# Antibody recognition of a Prolixibacteraceae L-asparaginase

The target is a Prolixibacteraceae L-asparaginase, possibly a single domain of it.

Target sequence: MRRTFVLSVILSLFFINGFAQEKITKSEKEHILSLLDKQAEAWNEGNLEKFMETYWKSDKLVFMGSRGPTYGWQATLDSYKKGYPDKTAMGHLKFKILDLNKIDTNTVFLIGRYELTREIGDLAGHFTLVIQMIDGEWVIISDHSSGES

Starting antibody Fv: VH: EVQLQESGPSLVKPSQTLSLTCSVTGDSITSDRWSWIRKFPGNKLEYMGYINYFGYTYYHPSLKSRISITRDTSKNQYYLQLNSVTTEDTATYYCASYFDDVWGAGTTVTVSS VL: DIVLTQSPATLSVTPGDSVSLSCRASQSVKTYLHWYQQKSHESPRLLIKYAKTLESGIPSRFSGSGSGTDFTLSINSVETEDFGMYFCQQVKTGLATFGGGTKLEIK

The two are predicted to dock like this:
């Protein structure tokens, strides 16, 4: 009875603390927006290597597209090079942020919409990003992107 | 689809504050950058400023001392305040979205005694 | 600030003529230049994005060219519905900047 009572009290305090969501700070919002702006600038210069610098340089990086997951930084870069072989295919990237939430102290979840303006035909769609502070930098560790039909 | 509509007075006296409302439908006011632009008699356009996803504002330097752009997320509206107006502020005022490039129809404001 | 200079200020033409409108930037805007049309009593309408990409629903008689500091909007065989104001806009940095406009009017 007394062990069960103490465990219930501890769990209740833990659950109360677990419902207090951390609020994303102004500085964090600015850094996340800067990350996305850097990504779009690199894309619009036609520089996929610089674009990939916004991603986690790790074998654990996940990119999810219509064909399923791609694991790892290099494999993701190679996939982008195959799907977007030149500046005409890349076009001009514009995005907007639909939602941004802090998951924990070092992790945010972002929902966005993109548009690629291309002479060969515009593309648009939505994406989710998991963005984590790793080694002093905010980097994308998971990217799930879909195209509009 | 995204739609924007301006509303407010058509006549404002010199030295008063011009206040305009932009009502947004088809998108959330927190999901884009939202602008105020004006067209003077003589067809010159001026980009006045915008409010971003997070409620942060960016203003044309010539207006910075007199302009305020704010929003009300519960009403899905954003606002222009321009203090201490003169006849030189007579213009057609537009609200506009960044991502979709959608403009309101505009509202003409005359500053006159 | 980036200044956009449009020329000519007014262009008088007969329907069927082909015309070119100029926009020059005080410093390079790369390809970050848009073209708008504004008819009387209407809001501006986007015609051309990023110097040369035609906006959906805009007739193919409109085209854009240029990069850096010198940009051109071309209208092949002007139609009566094309008369009005034309503005360029730079979107490279900060707050957007508009040109002074070109009025396209019937001769």
């Amino acid at each position: 009875m007394r062990r069960t009572f103490v465990l219930s009290v501890i769990l209740s305090l833990f659950f109360i603390n677990g419902f207090a969501q951390e609020k994303i700070t102004k500085s964090e919002k600015e850094h996340i927006l800067s990350l996305l702006d850097k990504q779009a600038e690199a894309w619009n210069e036609g520089n996929l290597e610089k674009f990939m610098e916004t991603y986690w340089k790790s074998d654990k990086l996940v990119f999810m597209g219509s064909r399923g997951p791609t694991y790892g930084w290099q494999a993701t870069l190679d996939s982008y090079k195959k799907g977007y072989p030149d500046k005409t295919a890349m076009g001009h990237l514009k995005f907007k942020i639909l939602d941004l939430n802090k998951i924990d102290t070092n992790t945010v979840f972002l929902i966005g919409r993109y548009e690629l303006t291309r002479e060969i035909g515009d593309l648009a769609g939505h994406f989710t990003l998991v963005i984590q502070m790793i080694d002093g930098e905010w980097v994308i560790i998971s990217d799930h992107s879909s195209g509009e039909s | 689809e995204v739609q924007l509509q301006e509303s407010g007075p058509s006549l404002v006296k010199p030295s008063q504050t011009l206040s305009l409302t932009c009502s947004v439908t088809g998108d959330s006011i927190t999901s884009d950058r939202w602008s105020w632009i004006r067209k003077f008699p003589g067809n010159k356009l001026e980009y006045m400023g915008y409010i971003n996803y997070f409620g942060y504002t960016y203003y044309h330097p010539s207006l910075k001392s007199r302009i305020s752009i704010t929003r009300d997320t519960s009403k899905n509206q954003y606002y222009l305040q321009l203090n201490s107006v003169t006849t030189e502020d007579t213009a057609t005022y537009y609200c506009a979205s960044y991502f979709d490039d959608v403009w309101g129809a505009g509202t003409t404001v005359t500053v006159s005694s | 600030d980036i200044v956009l200079t449009q020329s000519p200020a007014t262009l008088s033409v007969t329907p069927g003529d082909s015309v070119s409108l100029s926009c020059r930037a005080s410093q390079s805007v790369k390809t970050y230049l848009h073209w708008y049309q504004q008819k009387s009593h209407e809001s501006p309408r986007l015609l051309i994005k990023y110097a040369k990409t035609l906006e959906s629903g805009i007739p193919s008689r409109f085209s854009g060219s240029g990069s850096g500091t010198d940009f051109t909007l071309s209208i092949n065989s002007v139609e009566t519905e094309d008369f009005g104001m034309y503005f360029c806009q730079q979107v490279k940095t900060g707050l957007a900047t508009f040109g002074g406009g070109t009025k396209l009017e019937i001769k």

The site spans a helical surface, including K29, L33 and N44, and neighbouring strands, including H92–L100 and R113–T117, with E119 and D122 in an adjoining loop. Antibody residues carry the label VH or VL and are numbered sequentially along each chain; unlabelled residues belong to the target.

Every structure and binding outcome here comes from computation, not experiment. Each variant is built on, and compared with, the best design so far, called the incumbent.

## VH Y98F and VL T53R

VH Y98 rests against K94, and VL T53 against T117. The variant ranks better and becomes the incumbent. VH F98 adds a backbone hydrogen bond to K94, while VL R53 keeps T117 and reaches D122 with a salt bridge. These gains may outweigh a lost salt bridge between VH D100 and K96.

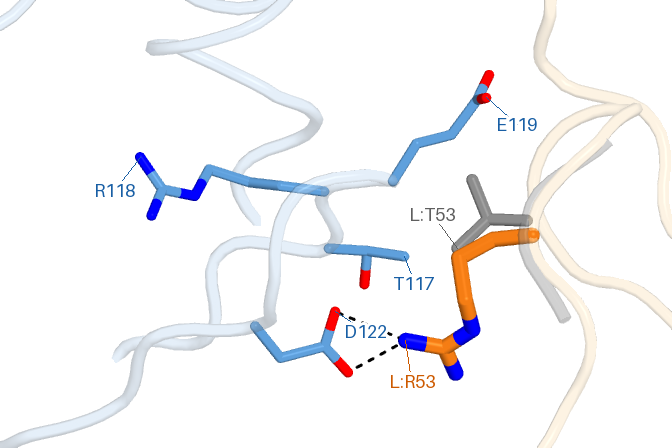
VL T53R near T117, E119 and D122, with the old side chain gray, the new one orange and target residues blue. The close-ups each come from a single predicted structure, whose polar contacts are dashed; the text goes by what most predictions agree on, which may be fewer bonds.

## VL T31D, Y32H and K52R

VL T31 hydrogen-bonds to H92, VL Y32 to N44, and VL K52 touches E119. The variant ranks far worse. No reliable binding arrangement emerges, so contacts cannot explain the result.

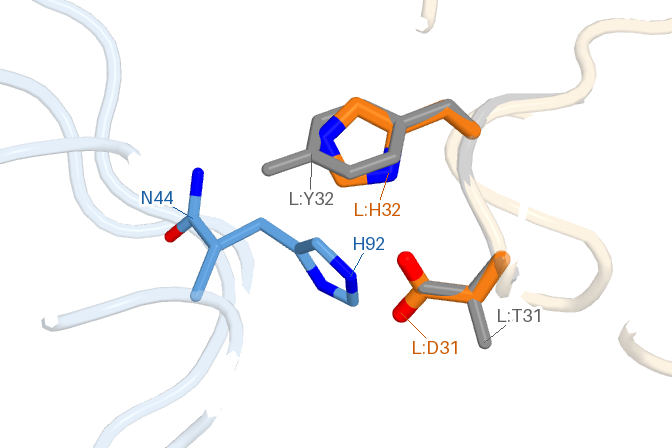
VL Y32H and T31D near N44 and H92, overlaid on the incumbent's pose.

## VH N52T and F54L, VL R53M

VH N52 grazes L33, VH F54 lies against K29, L33 and L100, and VL R53 pairs with D122. The predicted effect is strongly negative, and the pose becomes uncertain. Removing an aromatic ring and a positive charge together may cost too much.

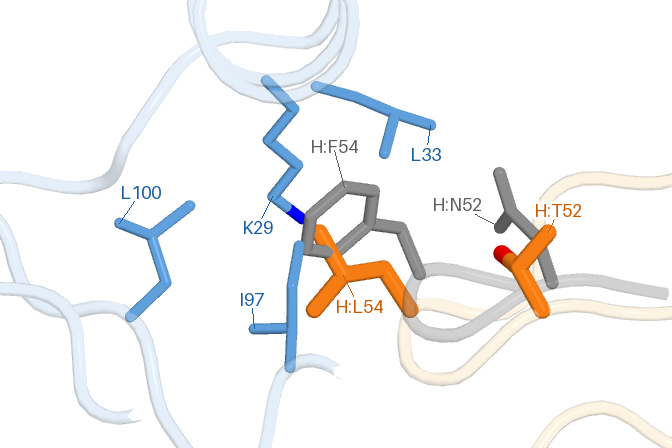
VH F54L and N52T near K29, L33 and L100, overlaid on the incumbent's pose.

## VH N52L and Y53L

Next to the lightly engaged VH N52, VH Y53 covers K96 and I97 and hydrogen-bonds to the F95 backbone. This pair is expected to reduce affinity sharply. The model finds no dependable pose; leucine's inability to replace the tyrosine hydroxyl is one possible cause.

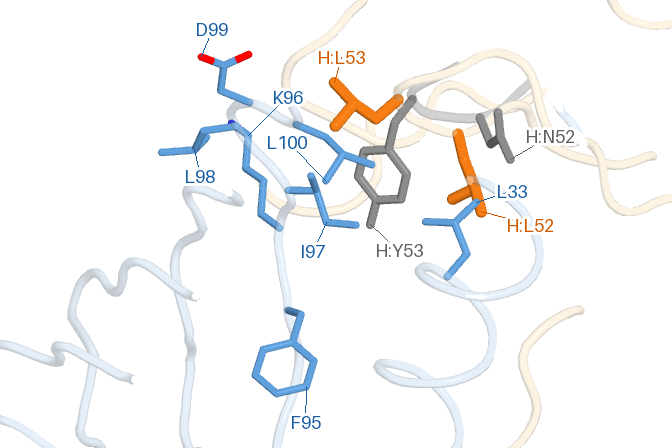
VH Y53L and N52L near L33, F95, K96 and I97.

## VH Y53M and F54D, VL Y32L

VH Y53 lies along F95–I97, VH F54 meets L33 and L100, and VL Y32 bonds to N44. The variant ranks much worse, without a convincing pose. Three rings disappear, and aspartate probably suits the hydrophobic patch poorly.

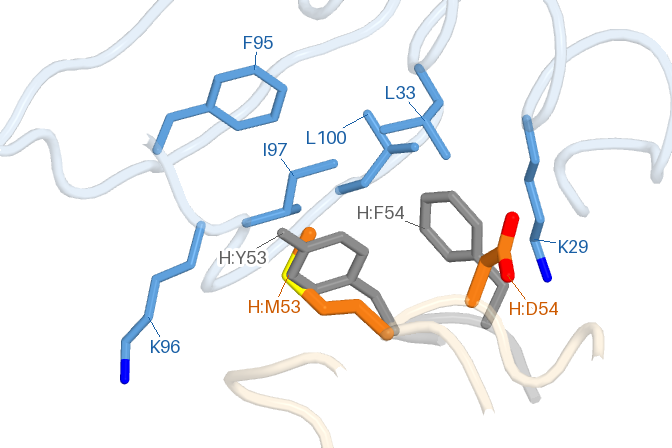
VH F54D and Y53M near L33, F95 and L100, overlaid on the incumbent's pose.

## VH N52D and VL T31D

Acids replace VH N52, which brushes L33, and VL T31, the partner of H92. The pair is predicted to weaken binding greatly. With the pose unresolved, the reason is unclear.

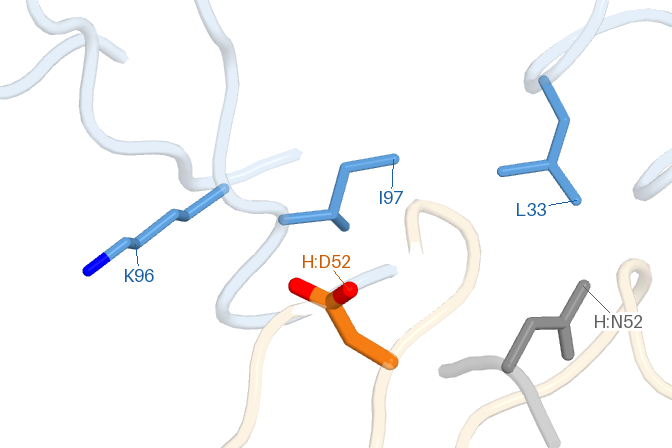
VH N52D near L33, K96 and I97.

## VH N52D, VL T31D and G94K

The same two substitutions are joined by one at VL G94, in CDR-L3, which has no stable target contact. The modelled interaction gets stronger, and all three are carried forward. VL D31 keeps the H92 hydrogen bond, and VH S31 gains backbone hydrogen bonding with I97.

Only VL G94K separates this variant from the previous one, so it makes the difference in this background. Yet the lysine has no persistent partner here. It may offset the added negative charge or reshape its loop.

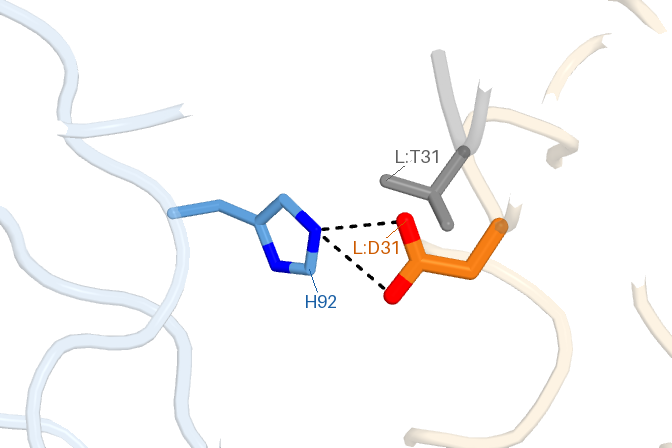
VL T31D beside H92.

## VH Y56F and Y58K, VL Y32H

VH Y56 lies on K26, K29 and E30, hydrogen-bonding to the K26 backbone. VH Y58 has no steady partner, and VL Y32 contacts N44 and H92. The predicted effect is positive, making this the incumbent.

VH F56 gives up the hydrogen bond but extends to L33, and VH F54 gains I32. VH K58 remains unengaged, and VL H32 only skims its neighbours. D37 now pairs with VL K94 instead of VH R33. Fuller hydrophobic packing on the helix is a plausible explanation, though no substitution is isolated.

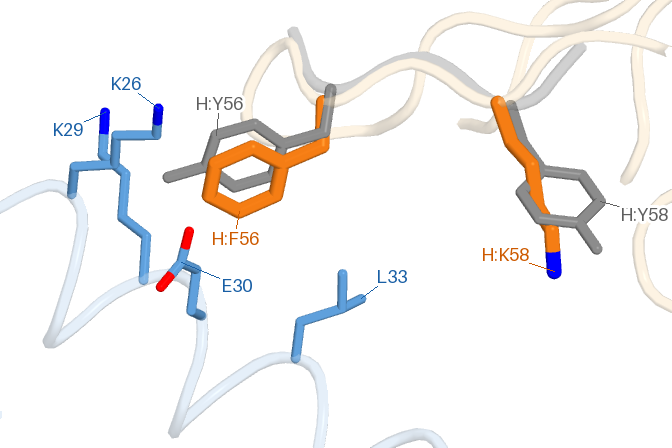
VH Y56F and Y58K near K26, K29, E30 and L33.

## VH F54L and F98W

VH F54 now touches K29, I32, L33, I97 and L100, while VH F98 holds K94. The variant ranks worse. VH W98 preserves its predecessor's contacts, but VH L54 retains only K29 and L33. Leucine seems too small to span helix and strand.

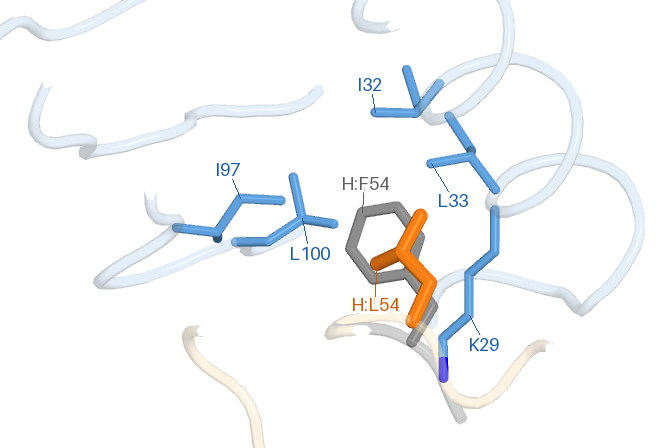
VH F54L near K29, I32, L33, I97 and L100.

## VH D52N and F56S, VL K94G

VH D52 grazes L33, VH F56 covers the helix from K26 to L33, and VL K94 pairs with D37. The modelled interaction gets much weaker. VH N52 still grazes L33, VH S56 offers only a hydrogen bond to E30, and VL G94 leaves D37 to VH R33. Lost helix packing probably contributes.

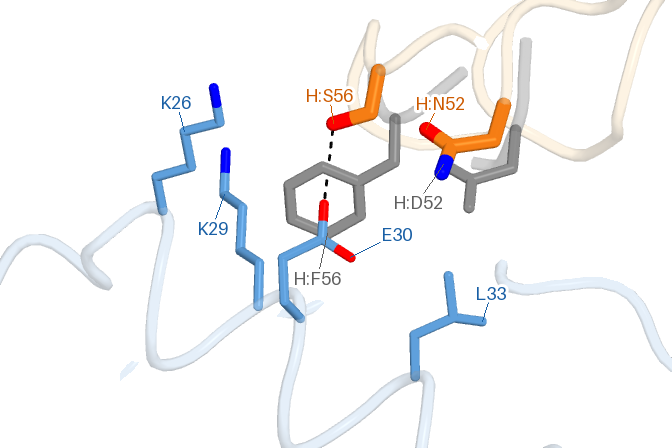
VH F56S and D52N near K26, K29, E30 and L33.

## VH D27F, S31T and D52N

VH D27 forms a salt bridge with K96, VH S31 bonds backbone to backbone with I97, and VH D52 brushes L33. Affinity is expected to fall steeply. VH T31 keeps its bond and adds packing, and VH N52 changes little. VH F27, however, only leans on K96, and VH Y53 loses its F95 bond. Extra packing apparently fails to replace these polar interactions.

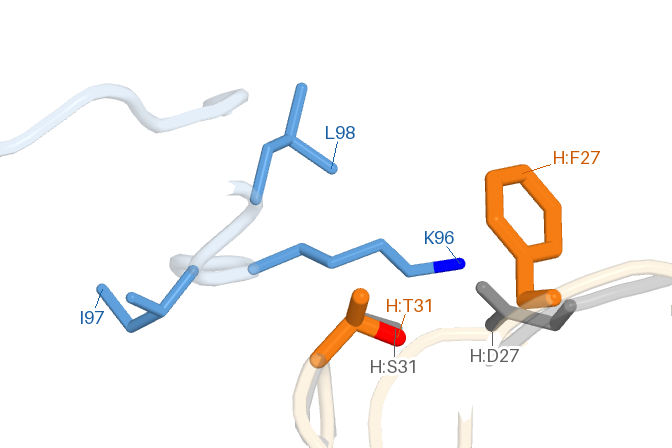
VH S31T and D27F near K96, I97 and L98.

## VH F98Q and F99S, VL R53H

In CDR-H3, VH F98 holds K94 and VH F99 spreads over K94–K96 and R113–E115. VL R53 pairs with D122. The variant ranks far worse. VH Q98 hardly reaches K94, VH S99 keeps only K96 and a backbone bond to K94, and VL H53 loses D122. Stripping aromatic cover from the strands is the likeliest cost.

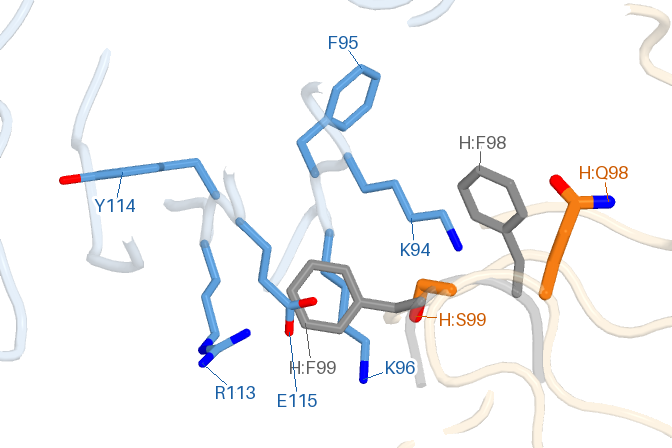
VH F99S and F98Q near K94–K96 and R113–E115.

## VH D27N, VL D31V and Y50G

VH D27 pairs with K96, VL D31 bonds to H92, and VL Y50 rests on H92 and T117. A large weakening of binding is predicted. VH N27 loses the salt bridge, VL V31 shifts to E45, and VL G50 scarcely meets H92. Both the missing charge and the loosened hold on H92 could matter.

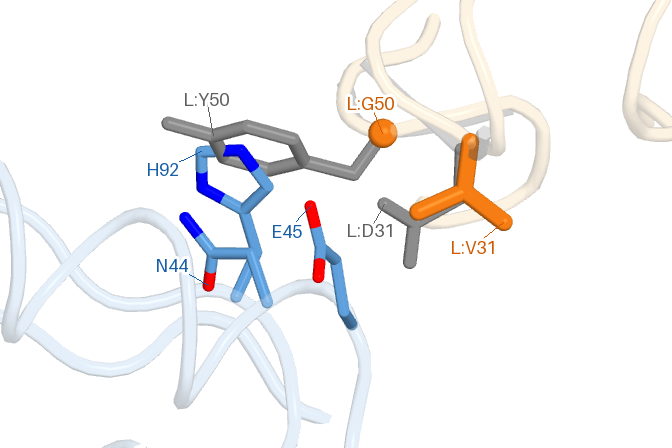
VL Y50G and D31V near N44, E45 and H92, with the incumbent overlaid on the new pose.

## VH F56S and VL D31L

VH F56 lies along the helix, and VL D31 hydrogen-bonds to H92. The predicted effect is strongly negative. Serine again trades broad packing for a bond to E30, and VL L31 finds no lasting partner. Both serine variants suggest that this surface prefers a ring, although neither changes it alone.

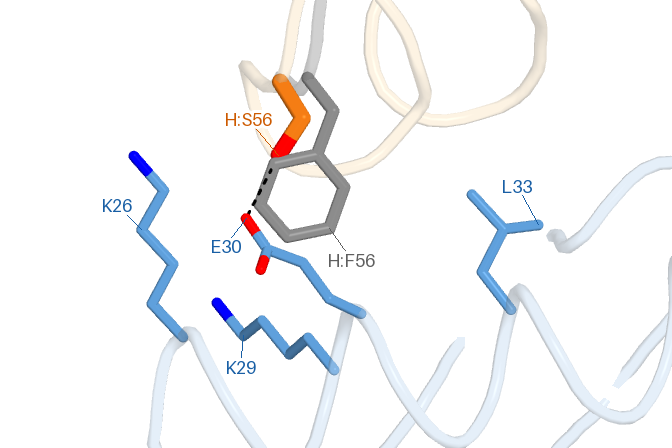
VH F56S near K26, K29, E30 and L33.

## VH T30V and F54K, VL Y50D

VH T30 skims I97, VH F54 fills the patch around L33, and VL Y50 covers H92 and T117. The variant ranks much worse and has no trustworthy pose. Charged side chains are probably poor substitutes for these packed rings.

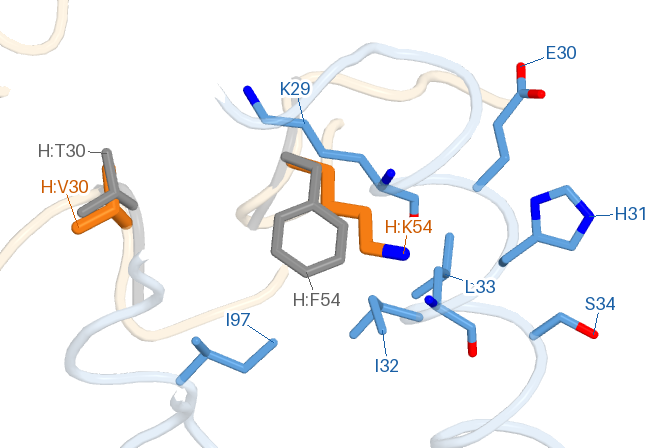
VH F54K and T30V near K29, I32, L33 and I97, overlaid on the incumbent's pose.

## VL H32F and R53T

VL H32 lightly touches N44 and H92, while VL R53 contacts T117 and D122. Predicted binding is essentially unchanged, and the incumbent stays. VL F32 packs more fully on both neighbours, and VL T53 keeps T117 but loses D122. The effects may cancel, or both may be small.

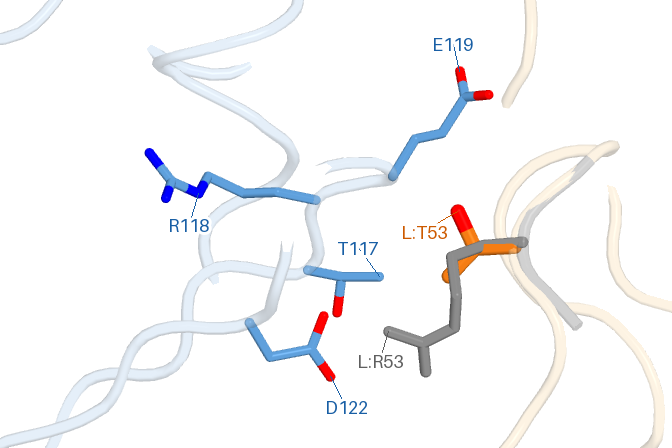
VL R53T near T117, E119 and D122.

## VH D52S, F54Y and F56M

VH D52 grazes L33, VH F54 spans helix and strand, and VH F56 covers the helix. The modelled interaction gets far weaker. VH S52 disengages, VH Y54 touches only E30 and L33, and VH M56 only E30. Even an added hydroxyl may be unwelcome near I32, I97 and L100, though the neighbouring substitutions confound this reading.

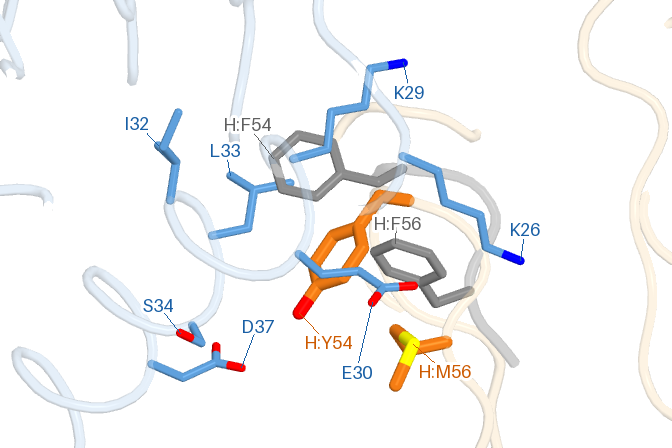
VH F54Y and F56M near K29, E30, I32 and L33.

## The best design

The best design carries VH N52D, Y56F, Y58K and Y98F with VL T31D, Y32H, T53R and G94K. It ranks far better than the start, and its interface is predicted with confidence.

Final sequence: VH: EVQLQESGPSLVKPSQTLSLTCSVTGDSITSDRWSWIRKFPGNKLEYMGYIDYFGFTKYHPSLKSRISITRDTSKNQYYLQLNSVTTEDTATYYCASFFDDVWGAGTTVTVSS VL: DIVLTQSPATLSVTPGDSVSLSCRASQSVKDHLHWYQQKSHESPRLLIKYAKRLESGIPSRFSGSGSGTDFTLSINSVETEDFGMYFCQQVKTKLATFGGGTKLEIK

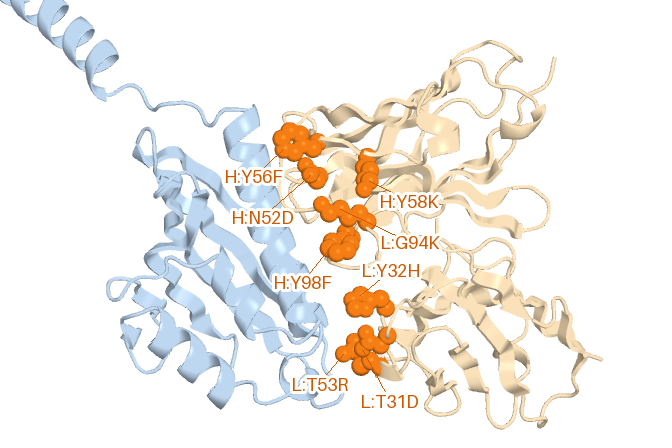
The final complex, with the target pale blue, the antibody pale orange and substituted side chains as orange spheres.

## What the target wants

The predictions favor an aromatic core: phenylalanine at VH 54 between helix and strand, at VH 56 along the helix, and at VH 98 and 99 over the strands. They also favor tyrosine at VH 53, bonding to the F95 backbone, and at VL 50, covering H92 and T117.

Around this core, the preferred models match charges. VH D27 and D100 meet K96, VH D101 meets K94, VL K49 meets E115, and VL K94 meets D37. VL 31 suits a hydrogen-bonding partner for H92, although the acids at VL 31 and VH 52 succeed only alongside VL K94. The pairing of VL R53 with D122 appears dispensable, at least with phenylalanine at VL 32.

The predictions disfavor shrinking or charging the core rings, neutralizing VH D27, and making VL 31 hydrophobic. Because substitutions arrive in groups, these preferences are firmer as a pattern than at any single position.